Q: The target is a diamine N-acetyltransferase from Actinomycetes: MTEAPSPSQRAPRLVEITDDNFDAAVRVQVREDQNRFVAPVLRSLAQAYTNRDTAWPRLLMDGDEAVGFMMLQFDPEEEDPDFQAEIWRLNIDEKHQGKGYGRFAVEGALAEARRRGLSRVTVSWVPGEASPEDFYLGLGFRKTGRVEDSEVIGEIFLD

The starting design is a 94-residue minibinder: SEEEELEEEIEEEAKLQVKEEEEEEEEEDDDEDDEEKEKKKEEKVKFYKETYRDIVKLLKAPKEKGDTKIYNKIYKEAKKEPRLSKVLDKFDEQ

The two are predicted to dock like this:
Amino acid sequence: MTEAPSPSQRAPRLVEITDDNFDAAVRVQVREDQNRFVAPVLRSLAQAYTNRDTAWPRLLMDGDEAVGFMMLQFDPEEEDPDFQAEIWRLNIDEKHQGKGYGRFAVEGALAEARRRGLSRVTVSWVPGEASPEDFYLGLGFRKTGRVEDSEVIGEIFLD
Amino acid sequence: SEEEELEEEIEEEAKLQVKEEEEEEEEEDDDEDDEEKEKKKEEKVKFYKETYRDIVKLLKAPKEKGDTKIYNKIYKEAKKEPRLSKVLDKFDEQ
Repeated sequence: MTEAPSPSQRAPRLVEITDDNFDAAVRVQVREDQNRFVAPVLRSLAQAYTNRDTAWPRLLMDGDEAVGFMMLQFDPEEEDPDFQAEIWRLNIDEKHQGKGYGRFAVEGALAEARRRGLSRVTVSWVPGEASPEDFYLGLGFRKTGRVEDSEVIGEIFLD
Repeated sequence: SEEEELEEEIEEEAKLQVKEEEEEEEEEDDDEDDEEKEKKKEEKVKFYKETYRDIVKLLKAPKEKGDTKIYNKIYKEAKKEPRLSKVLDKFDEQ
């Protein structure tokens, strides 16, 4: 018998950014050495509201606590297929790293991509120290062999 | 032009932000060479310039219905950063 968790006790949630959770969202902070790979949440929100048709920003909540932020872009009009459904941002608060929240966030994004009928999601990262490469490869992403603007592009195919 | 003046302010404040961060760090005299240090500095400046530009881009964008509270919160939060606040002061003058 599979135990059914309560939403607030067993699983994090990806929720929309609202007036009520805005302050919590902007307080999500990655480690200082990760800043070069991840835009601040405030910048990401500015990008989301200037790209409203395609941006999908979400706050990762565990119970009442904001533990991370993520944003994807879903742009069916983008001519380059590597940029039609991509992870733009994944910020896990430094106090909550190493606890599986990044995996939950990515899995939620992939579920949303499946709900939209998509077969593939991409992500890109700057190679180097503190790069998120091993994290994405461990989730099943594979390098495409393409580098764009000094970023490595990874991909994952959906069922 | 007003757009050119704003971009100049963005670059100036981004450079000041990086300079102030360098002065606050108690850097070990490490074994990084000068070329590697300069590359890291340039990347930090680029990071702040892009951040400031995206905030300004939002403030220039037409507001969607129901967005005013979030836009105002983004503006107020941005004003808490001294260098970005100077950029926003310049934006507001135009």

How does it sit?

A: All structures and binding effects here are computed, not measured. Binder helix 2 runs across target R43, Q47 and T50, helix 3 covers target D19, F22 and V26, and the connecting loop meets target Y49 and R52.

Q: Binder L58, in helix 2, rests against target A46, Y49 and T50. Is predicted binding worse or better with L58A?

A: Better. Alanine touches only target A46, and binder K73 gains a salt bridge to target D23. Less bulk may let the helices settle. This candidate becomes the incumbent, the base for further mutations.

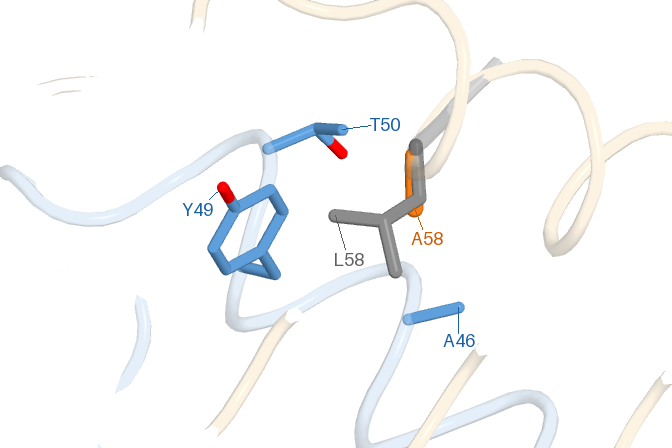
L58A beside target A46, Y49 and T50, with the old side chain gray, the new orange and target residues blue. Dashes in these pictures mark polar contacts in a single prediction; only those that persist from model to model count as bonds in the text.

Q: Binder A58 touches target A46, while K73 meets target D19, F22 and D23. Is A58S/K73V worth pursuing?

A: No, it is predicted to bind worse. Serine keeps its contact, but valine retains only target F22. The lost salt bridge or serine's polarity could be responsible.

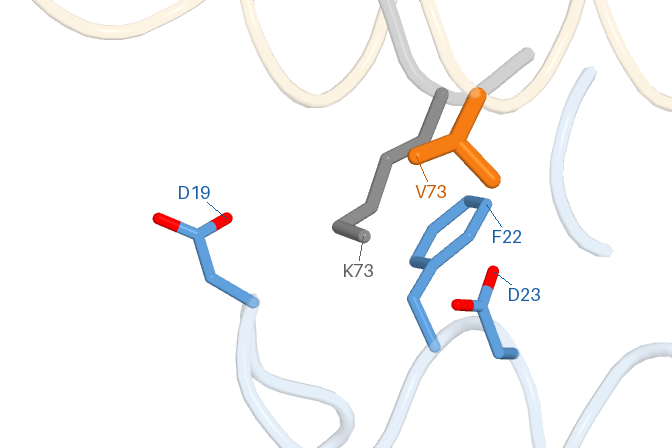
K73V beside target D19, F22 and D23.

Q: Binder D54 salt-bridges target R43 and hydrogen-bonds to target Q47; P62 grazes target Y49 and R52. Does D54N/P62K improve recognition?

A: No, predicted recognition worsens greatly. Asparagine only skims the target, and lysine finds no lasting partner. Losing aspartate's bonds probably matters.

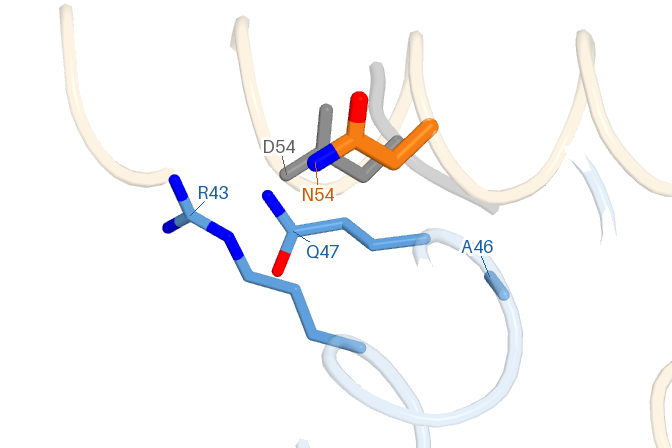
D54N beside target R43, A46 and Q47.

Q: Binder E50 pairs with target R43, and loop residue D67 pairs with target R52 while touching target Y49. Is binding worse or better with E50Y/D67Y?

A: Far worse, in prediction. No reliable pose emerges, though giving up salt bridges for bulky neutral rings is a plausible cause.

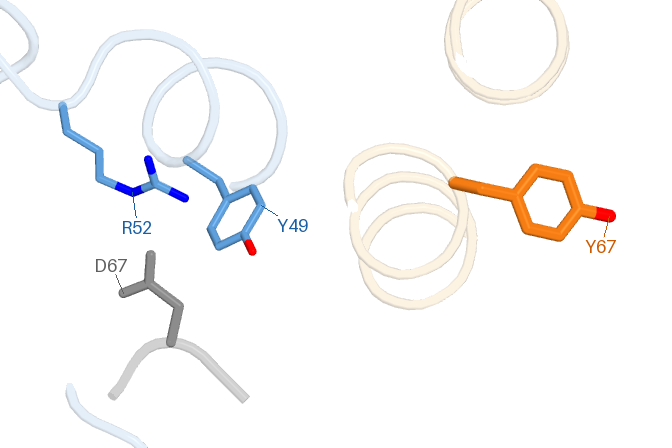
D67Y laid onto the earlier design's pose, beside target Y49 and R52.

Q: Binder D54 holds target R43 and Q47, and A78 in helix 3 brushes target L42. Is D54W/A78V worth pursuing?

A: No, it is expected to bind far worse. Its placement is uncertain, but tryptophan cannot supply aspartate's charge and may crowd the interface.

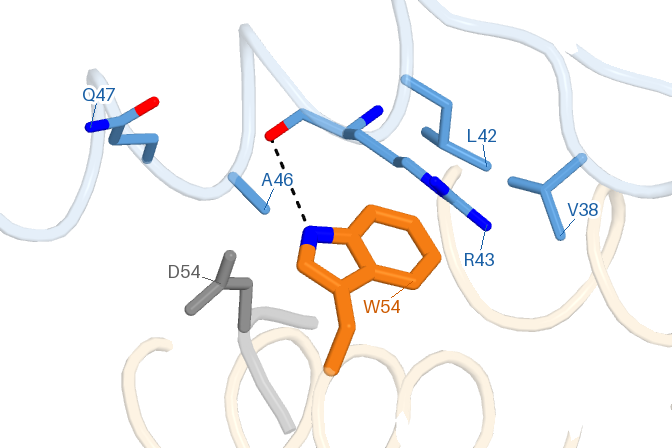
D54W beside target L42, R43 and Q47.

Q: Binder I55 lies against target L42, and I74 against target F22 and Y49. Does I55K/I74F improve recognition?

A: No, computed recognition falls sharply. With no dependable pose, a buried charge and an oversized ring in this nonpolar patch are only suspects.

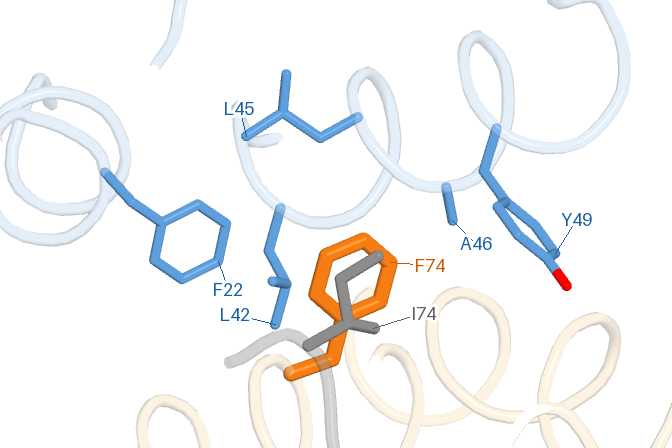
I74F beside target F22, L42 and Y49.

Q: Binder K65, late in helix 2, has no regular target contact. Is predicted binding worse or better with K65E?

A: Worse. Glutamate has none either, so the contacts do not explain it.

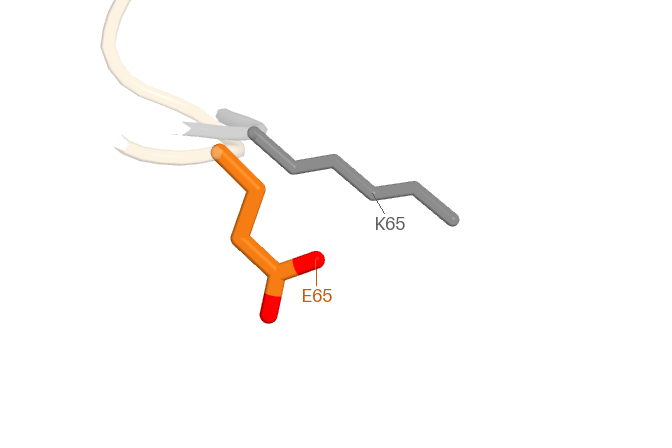
K65E with the old binder laid onto the new pose and no target residue near enough to draw.

Q: Binder D54 bonds with target R43 and Q47; E77 touches target V26 and L42, near the like-charged target D23. Is D54E/E77R worth pursuing?

A: No, modelled binding is far worse. Both positions still touch the target, but the salt bridge and hydrogen bond at 54 vanish, and binder I70 leaves target F22 and Y49. Length may matter alongside charge at 54, though arginine could share the blame.

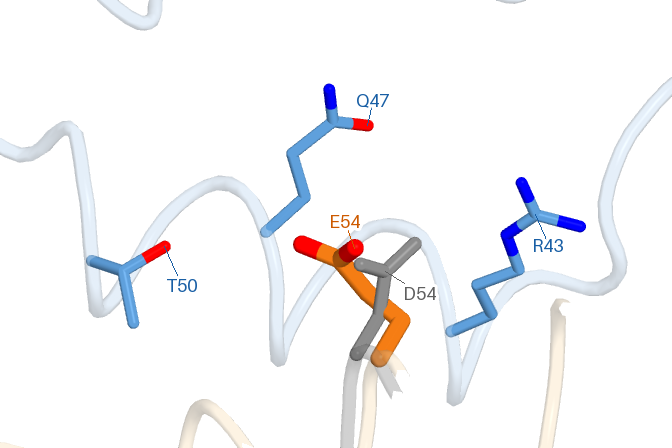
D54E beside target R43, Q47 and T50.

Q: Binder A61 skims target Y49 and T50; K73 touches target D19 and F22 and pairs with target D23. Does A61L/K73L improve recognition?

A: Yes, predicted recognition improves. L61 settles against target Y49, and L73 keeps target D19 and F22 without the salt bridge. Binder D67 also loses its bridge, while backbone hydrogen bonds link it to target Y49 and binder K65 to target R52. Nonpolar packing may outweigh the lost charge pairs. This candidate is the new incumbent.

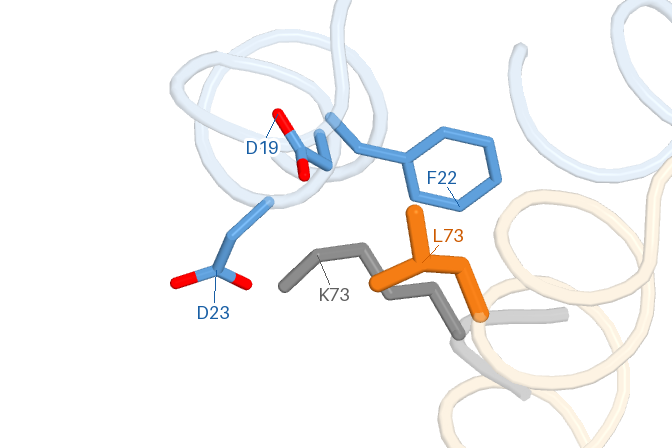
K73L beside target D19, F22 and D23.

Q: In helix 3, binder I70 touches target Y49, and E77 meets target F22, V26 and L42. Is binding worse or better with I70M/E77N?

A: Neither; the prediction is about unchanged. Methionine adds target F22, while target D23 gains a hydrogen bond from N77 and a salt bridge from binder K76. These apparently bring little net benefit, and the incumbent stays.

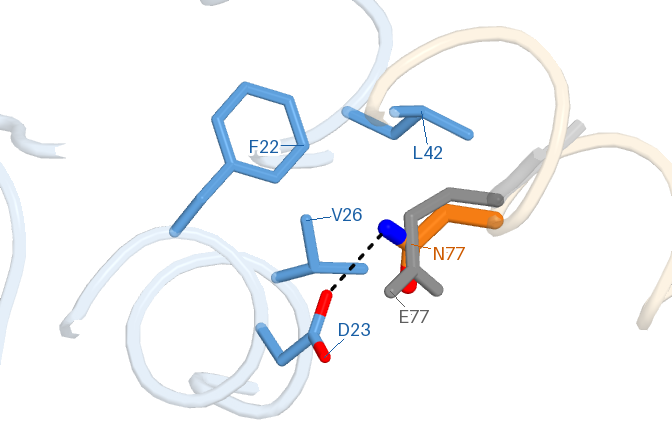
E77N beside target F22, D23, V26 and L42.

Q: Binder K57 leans on target T50, and E77 on target F22, V26 and L42. Is K57G/E77M worth pursuing?

A: No, it is predicted to bind far worse. Methionine keeps those contacts, but glycine loses target T50, and binder D67 loses its backbone bond to target Y49. Glycine may loosen helix 2.

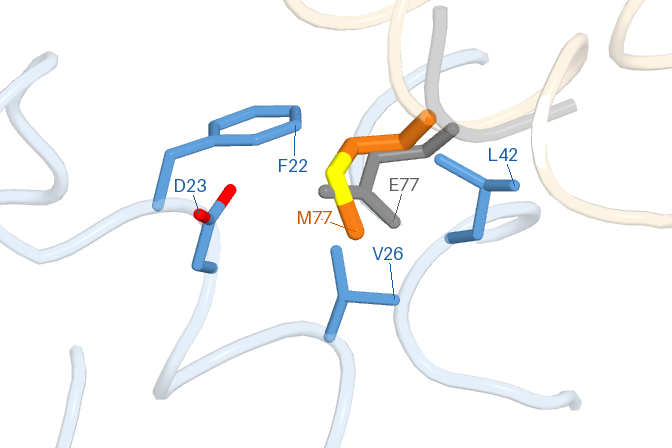
E77M beside target F22, D23, V26 and L42.

Q: Binder T51 touches target R43, while P62 now has no consistent partner. Does T51E/P62A improve recognition?

A: Yes, modelled recognition improves. E51 lies against target R43 without a salt bridge, A62 reaches target Y49, and binder F47 and L61 add target A39 and T50, respectively. Removing proline may relax helix 2, and glutamate may suit the nearby positive charge, but neither is isolated. Both mutations join the incumbent.

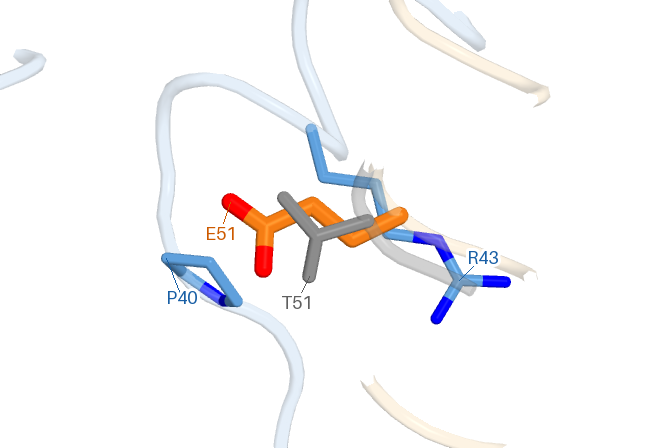
T51E beside target P40 and R43.

Q: Binder K60, in helix 2, makes no persistent target contact. Is predicted binding worse or better with K60S?

A: Neither; it is essentially unchanged. Serine also stays clear of the target, which probably explains why. The incumbent keeps lysine.

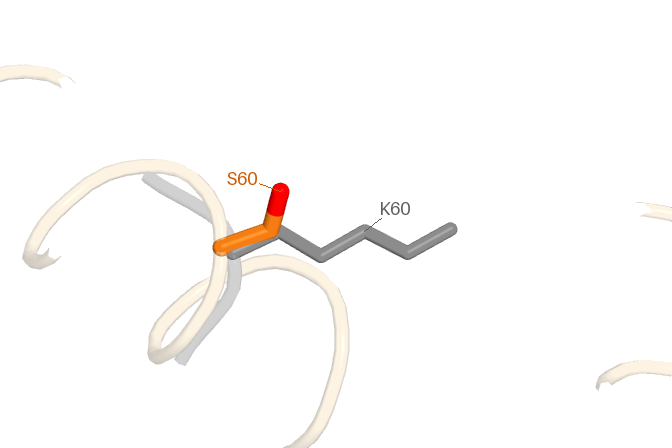
K60S, with no target residue near enough to draw.

Q: Binder A62 meets target Y49, and L73 meets target D19 and F22. Is A62L/L73F worth pursuing?

A: No, computed binding is far worse. L62 merely grazes target Y49 and R52, F73 keeps only target F22, and binder L61 and D67 both lose target Y49. The added bulk may pry this region away.

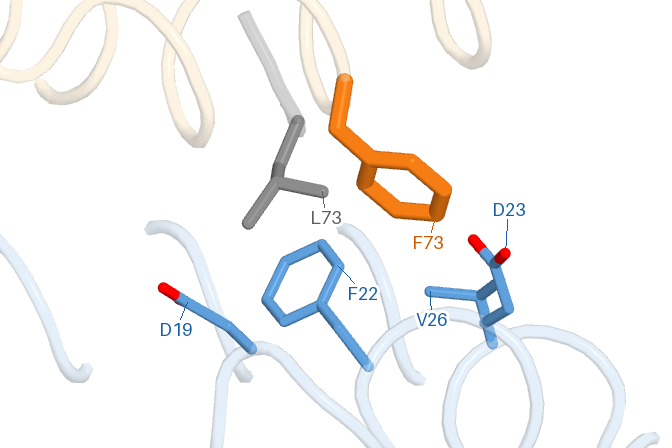
L73F beside target D19, F22, D23 and V26.

Q: Binder L73 covers target D19 and F22, and E77 covers target V26 and L42. Does L73Q/E77D improve recognition?

A: No; predicted recognition is about the same. Glutamine keeps only target F22, while aspartate preserves the packing and remains near target D23. A new salt bridge from binder K76 to target D23 may offset lost contacts. The incumbent stands.

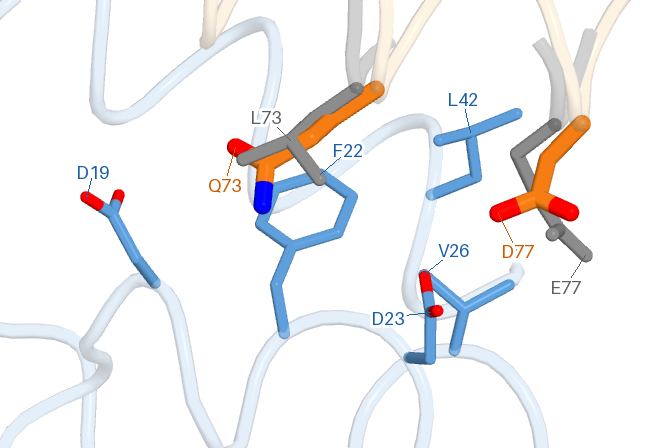
L73Q/E77D beside target D19, F22, D23, V26 and L42.

Q: Which design comes out best?

A: The one carrying T51E/L58A/A61L/P62A/K73L, predicted to bind far better than the start and with a confidently modelled interface: SEEEELEEEIEEEAKLQVKEEEEEEEEEDDDEDDEEKEKKKEEKVKFYKEEYRDIVKALKLAKEKGDTKIYNLIYKEAKKEPRLSKVLDKFDEQ

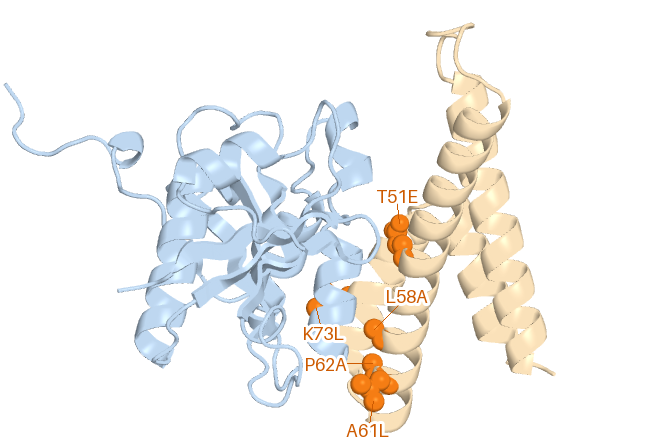
The final complex, with the target pale blue, the binder pale orange and side chains that differ from the start as orange spheres.

Q: What does this target want from a binder?

A: The predictions favor acidic residues at binder 50, 51 and 54 around target R43, with aspartate at 54 also bonding to target Q47. They favor nonpolar side chains sized to fit: alanine at 58 against target A46, leucine at 61 and alanine at 62 against target Y49, and leucine at 73 against target F22. Binder F47, I55 and I70 add packing, and D67 hydrogen-bonds to target Y49. Binder 60 tolerates serine, and 70, 73 and 77 accept some substitutions.

They disfavor K65E and, on the evidence of paired mutations only, replacing D54, putting rings at 50 and 67, burying charge at 55, placing glycine at 57, and enlarging the side chains at 62, 73 or 74.